Editing a minibinder against a YcgL domain protein

The target is the YcgL domain-containing protein CVV10_02780 from Gammaproteobacteria.

Target sequence: MDDKRLLCTVYRSPKREGMYLYVRKDADLGELPEGLRKVFGAPALAMNLLLHAGRPLARVPVETVMTAIREQGFYLQMPPAESEPPLPLARNPDDA

Starting minibinder: SLVFEYEIYDIEEVEDDPNVMVYLRRLGTGEPVDVIMSKKDLRRLRPGSRVRVEFMDDGREYEYEVLSRKGNVFRARLLSN

Predicted structure:
């Protein structure tokens, strides 16, 4: 087994923008905790994704995600805090 | 109008999936941003194209007009979401 890679499926939550669920590809979603399933809602397929150890994700160490999937069967990415803008700040060089 | 400059520093795609993870860095701040794009839009990421980008930070999809591209660095105007 290649410990440095993990093939996953990423789902969007229909209940909350920015909440994503990572599981192994082919995971049985019915085996997820009931509380998680209620909070997340019916999963909407976003993509399949091959995670790589040592390749950073923007918000969390990739190893944390891979460990959670391996040990708990899933990783739940929570949306950003309400005070954070959904886009980068508008301060940048203009075209002019 | 809001214009942003991004560097693509990595792409992760899986065979037979229409979507890809694109790892961006915002120039100026260096802030990393993970986005989902269709493979079709990623191939069309060039001046004059309109592309849709889902920012995983907020889960929202934004439409951009690509203004310029040099290698893995591109500038794009936010149109609206």

All structures and binding outcomes here are computed predictions, with no experiment behind them.

Q: Judge the binder variant with Met21 to Asp, Arg26 to Lys, Glu54 to Arg and Met56 to Asp: does predicted binding drop?

A: Yes, steeply, and no reliable pose emerges. The edits put charges where methionines touched target Met47, Leu49 and Tyr20, and reverse the charge facing target Arg12. Either could be costly. The starting design remains the parent, the best so far.

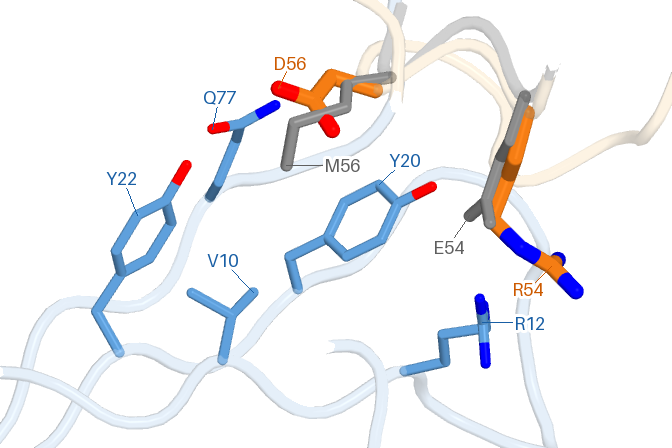
Met56 to Asp and Glu54 to Arg, overlaid on the parent's pose near target Arg12 and Tyr20, with old side chains gray, new ones orange and target residues blue. Only one of the repeated predictions is pictured each time, with dashes for its possible hydrogen bonds; the text follows the consensus of the predictions, so the two can differ.

Q: If we change Arg26 to Met and Gly59 to Lys, do we lose affinity?

A: Yes, predicted affinity falls sharply, with no dependable pose. Binder Arg26 lay against target Pro88, and binder Gly59 skimmed target Glu17, Gly18 and Tyr20, where lysine may not fit.

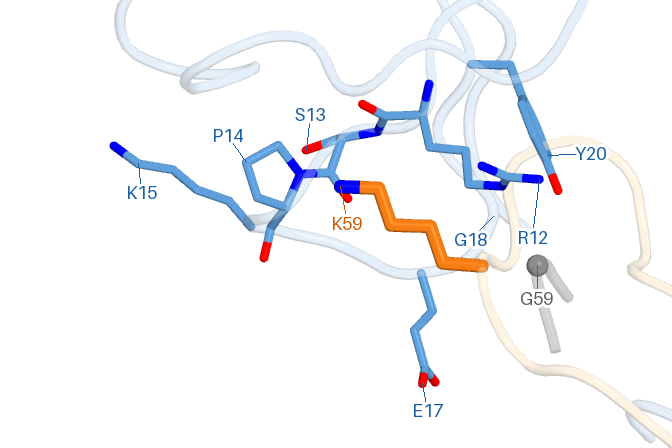
Gly59 to Lys, overlaid on the parent's pose near target Glu17, Gly18 and Tyr20.

Q: Do Val3 to Ser, Glu12 to Asp, Glu54 to Arg and Met56 to Leu improve binding?

A: No, modelled binding is much worse. Binder Asp12 keeps the salt bridge to target Arg55, and Leu56 still meets target Tyr20. But binder Arg54 replaces a salt bridge to target Arg12 with like charges side by side, a plausible penalty.

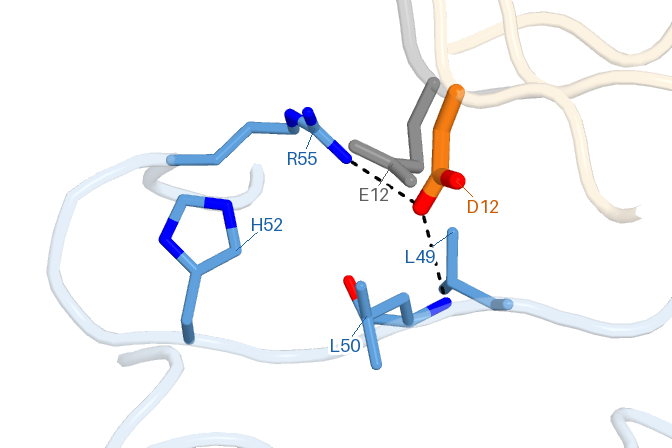
Glu12 to Asp beside target Leu49, Leu50, His52 and Arg55.

Q: Are Val3 to Thr, Glu31 to Gln, Asp58 to Asn and Asn81 to Gln likely to harm binding?

A: No, they are predicted to help, and this variant becomes the parent. Binder Gln31 gains contact with target Pro88, while Asn58 keeps the backbone hydrogen bond to target Gly18. The other edited residues make no lasting contact. The added packing or the reduced negative charge may be responsible.

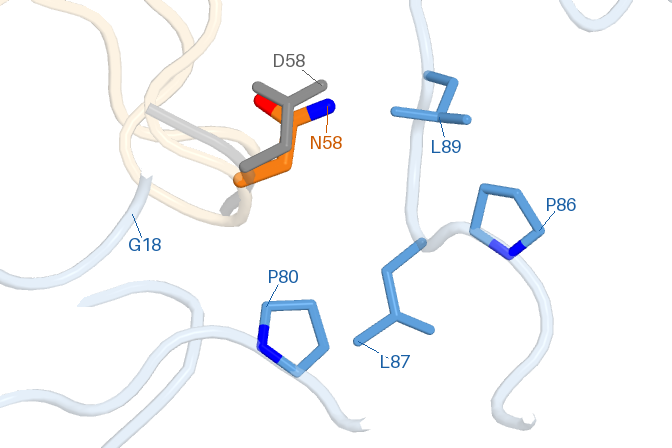
Asp58 to Asn near target Gly18, Pro80 and Pro86.

Q: Is the variant with Glu12 to Gln, Asp34 to His, Ile36 to Val and Phe55 to Leu worth pursuing?

A: No, it is predicted to bind far worse, and its placement is uncertain. Binder Asp34 hydrogen-bonded to the backbone of target Ala58, and Ile36 rested on target Met47. A bulkier histidine and a shorter valine may spoil that fit.

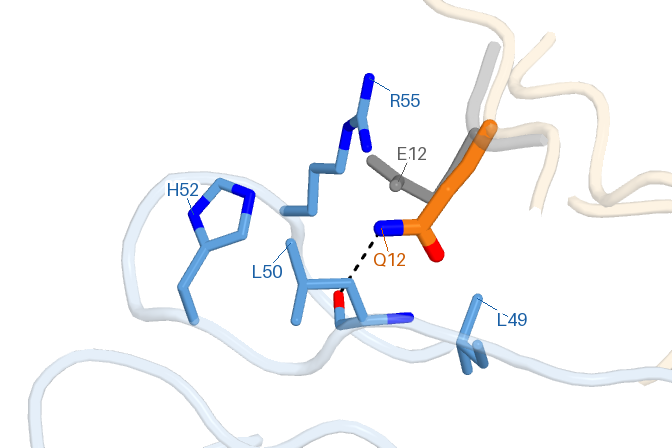
Glu12 to Gln near target Leu49, Leu50, His52 and Arg55.

Q: Do Asn19 to Gly and Leu27 to Phe reduce binding?

A: Yes, they reduce predicted binding. Glycine has no side chain to replace binder Asn19's hydrogen bond to the backbone of target Ala46, and it may loosen the strand. That seems the likelier cause, since binder position 27 stays off the interface.

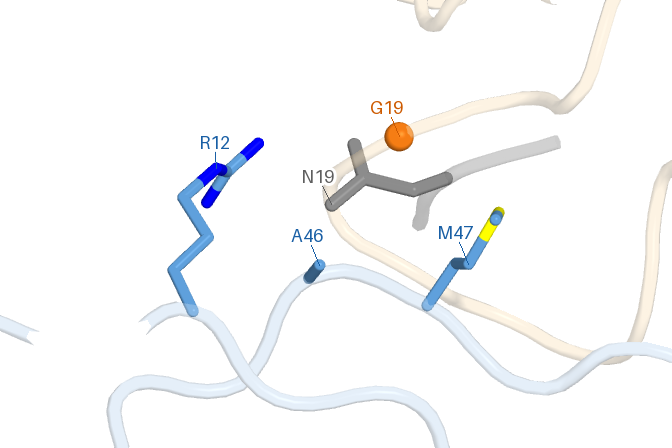
Asn19 to Gly beside target Ala46 and Met47.

Q: Judge Glu12 to Gln, Gln31 to Phe, Pro32 to Ile and Tyr64 to Phe together: does binding drop?

A: No, it holds steady in the prediction, and the parent stays. Binder Gln12 trades the salt bridge with target Arg55 for a hydrogen bond to the backbone of target Pro56. The pose shifts, and binder Phe31 meets target Glu84. Gains and losses apparently balance.

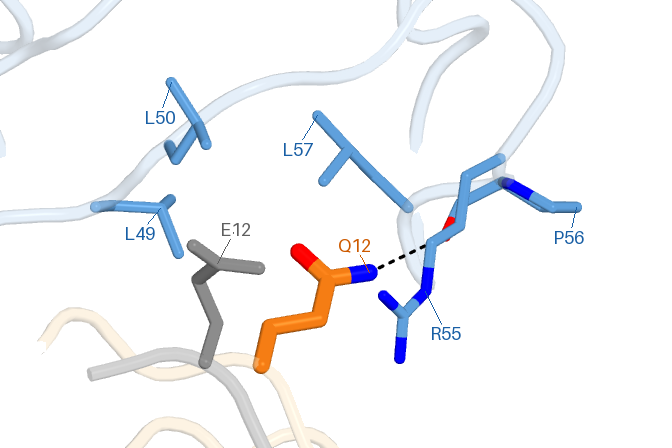
Glu12 to Gln beside target Leu49, Arg55 and Pro56.

Q: If we change Tyr6 to Phe, Glu54 to Met, Leu78 to His and Gln81 to Tyr, do we lose affinity?

A: Yes, computed affinity plunges, with no convincing pose. Of these binder residues, only Glu54 had steady partners, target Arg12 and Tyr20. Methionine cannot reproduce its polar bonds, though the other edits might also disturb the fold.

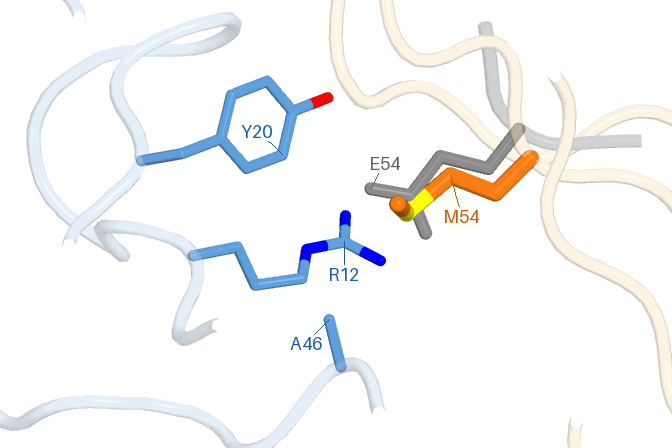
Glu54 to Met near target Arg12 and Tyr20.

Q: Do Ile11 to Val and Tyr23 to Leu make the design bind better?

A: Yes, predicted binding goes up, giving a new parent. Binder Tyr23 leaned on target Arg55, whereas Leu23 nestles against target Pro56 and Ala58. Target Arg55 loses its salt bridge to binder Glu12 but gains a hydrogen bond with binder Met21's backbone. The smaller leucine may let this target loop settle closer, though Val11 could help indirectly.

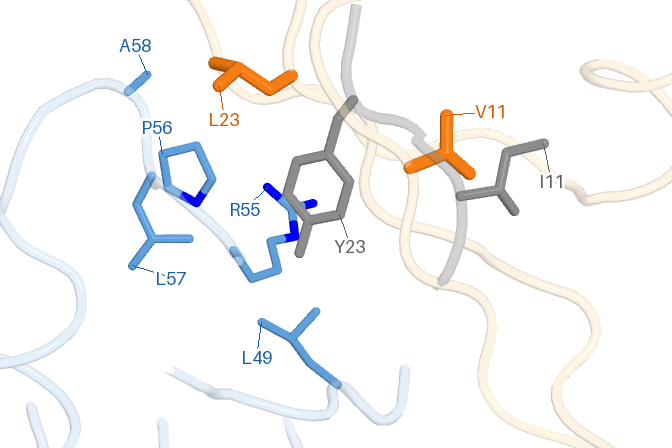
Tyr23 to Leu and Ile11 to Val near target Arg55, Pro56 and Ala58.

Q: Is the variant with Met56 to Arg and Asn58 to Ser worth pursuing?

A: No, its expected binding is far weaker. Binder Arg56 adds hydrogen bonds to target Tyr22 and Gln77, but these may not repay the cost of drawing a charge out of water. Elsewhere, binder Glu12 loses its hold on target Leu50 and His52.

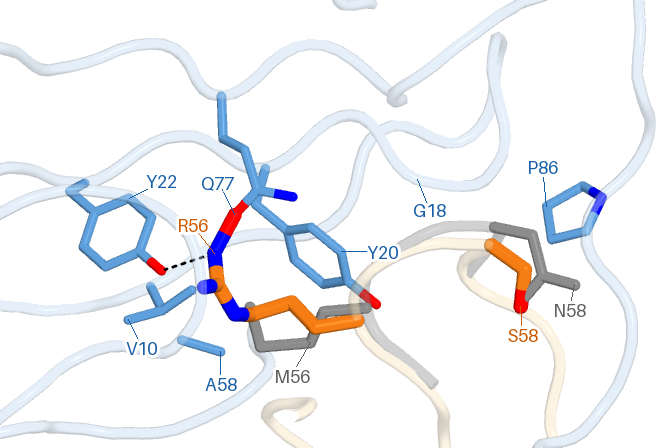
Met56 to Arg and Asn58 to Ser near target Gly18, Tyr20, Tyr22 and Gln77.

Q: Do Leu2 to Ile and Val33 to Met reduce binding?

A: No, modelled binding holds. Packing against target Asp95 and Leu87 is lost, perhaps offset as binder Phe4 and Tyr62 reach target Leu89. Neither edit is carried forward.

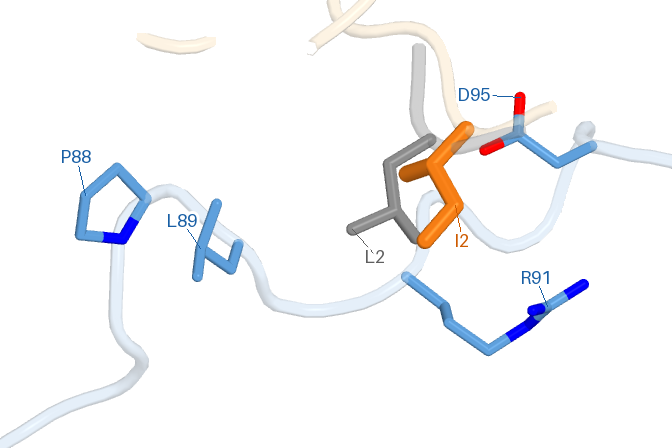
Leu2 to Ile near target Arg91 and Asp95.

Q: Judge Thr3 to Val, Leu23 to Tyr, Gln31 to Glu and Gln81 to Asn together: does binding drop?

A: Yes, predicted binding drops heavily. With these starting residues restored, the pose shifts. Binder Tyr23 returns to target Arg55, binder Met21 loses its backbone bond there, and Asn81 lacks glutamine's contact with target Leu89. The retained Val11 and Asn58 appear insufficient to preserve the earlier gains.

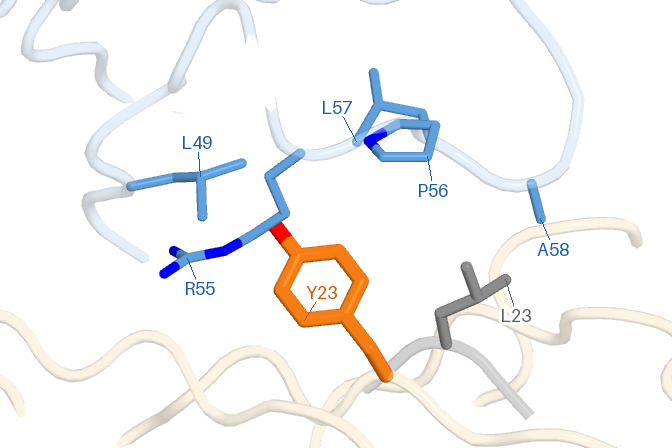
Leu23 to Tyr beside target Arg55, Pro56 and Ala58.

Q: If we change Glu12 to Arg and Val33 to Pro, do we lose affinity?

A: Yes, predicted affinity falls. Binder Arg12 swaps the hydrogen bond with target His52 for bonds to the target's backbone, but brings positive charge close to target Arg55. Binder Pro33 touches target Arg59 in place of Leu87, and proline may distort its strand.

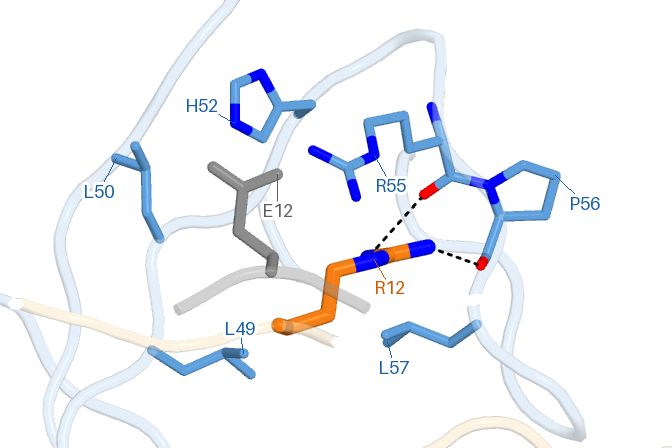
Glu12 to Arg beside target His52, Arg55 and Pro56.

Q: Do Glu54 to Gln and Asn58 to Gln strengthen binding?

A: No, the variant is predicted to bind worse. Binder Gln58 still touches target Pro86, and Gln54 still hydrogen-bonds to target Tyr20. The salt bridge to target Arg12 disappears, though that alone may not explain the decline.

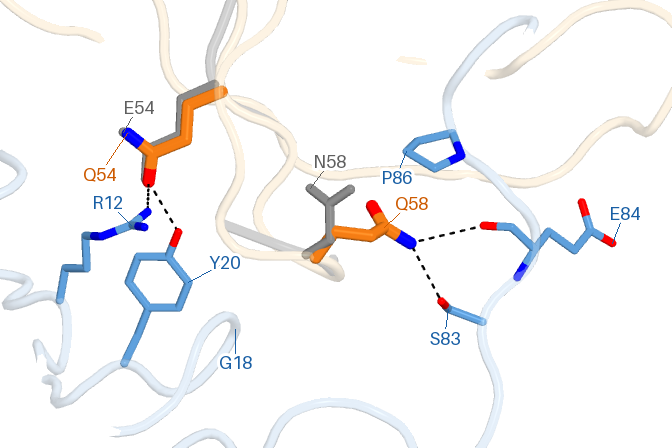
Asn58 to Gln and Glu54 to Gln near target Arg12, Tyr20 and Pro86.

Q: Are Arg26 to Leu, Phe55 to Val, Tyr62 to Ile and Tyr64 to Met likely to be harmful?

A: Yes, they are predicted to weaken binding. Binder Leu26 meets target Pro88 and Val55 meets target Pro86 and Leu87, but Ile62 loses tyrosine's packing against target Pro88. Removing aromatic rings may also undermine the binder's sheet.

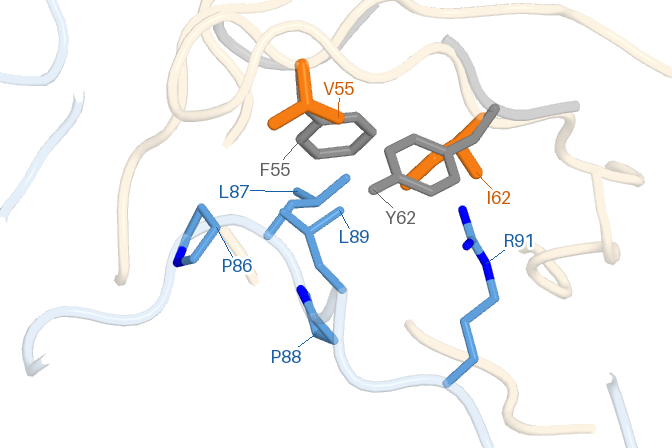
Phe55 to Val and Tyr62 to Ile near target Pro86, Leu87, Pro88 and Leu89.

Q: Is the variant with Leu2 to Phe, Asp10 to Tyr, Glu54 to Ala and Arg60 to Gly worth pursuing?

A: Not for binding, which is predicted to be about the same, so the parent stays. The salt bridges to target Arg12 and Glu17 vanish, while binder Tyr10 settles against target Arg55 and Pro56. That packing may compensate, and the bridges appear replaceable.

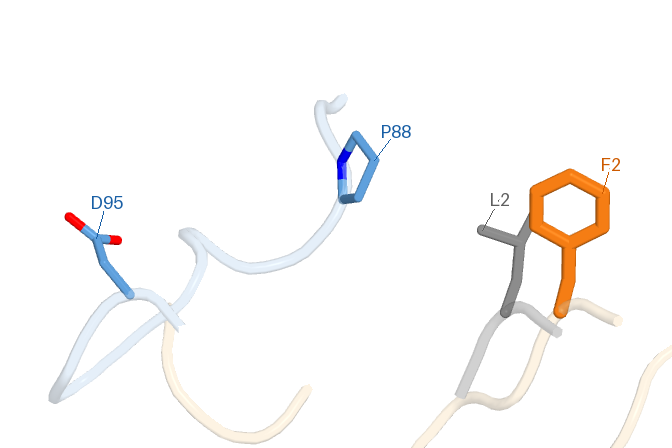
Leu2 to Phe near target Pro88 and Asp95.

The best design carries Val3 to Thr, Ile11 to Val, Tyr23 to Leu, Glu31 to Gln, Asp58 to Asn and Asn81 to Gln. Its interface is confidently modelled, and its predicted binding is far better than the starting design's.

Final sequence: SLTFEYEIYDVEEVEDDPNVMVLLRRLGTGQPVDVIMSKKDLRRLRPGSRVRVEFMDNGREYEYEVLSRKGNVFRARLLSQ

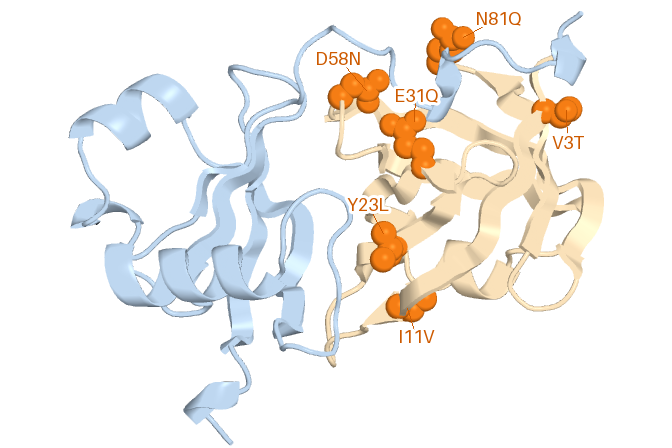
The final complex, with the target pale blue, the binder pale orange and side chains that differ from the start as orange spheres.

What does this target want? Edits always came in groups, so lessons about single positions are inferences. The predictions favor nonpolar binder side chains at Val14, Met21 and Ile36 along the target strand from Met47 to Leu49, a compact Leu23 against target Pro56 and Ala58, and Met56 against target Tyr20. Short polar side chains at binder Asp17, Asn19 and Asp34 bond to the target's backbone, while aromatic Phe4 and Tyr62 cover target Pro88.

Glutamates suit binder positions 12 and 54, facing target His52 and Arg55 at the former and target Arg12 and Tyr20 at the latter, though each can be replaced alongside other edits without predicted loss. The predictions argue against arginine at either site, charges in place of the interface methionines, and glycine at 19 or proline at 33 in the binder's strands. Every variant replacing binder Arg26 or Met56 also fares worse, so the predictions favor keeping both.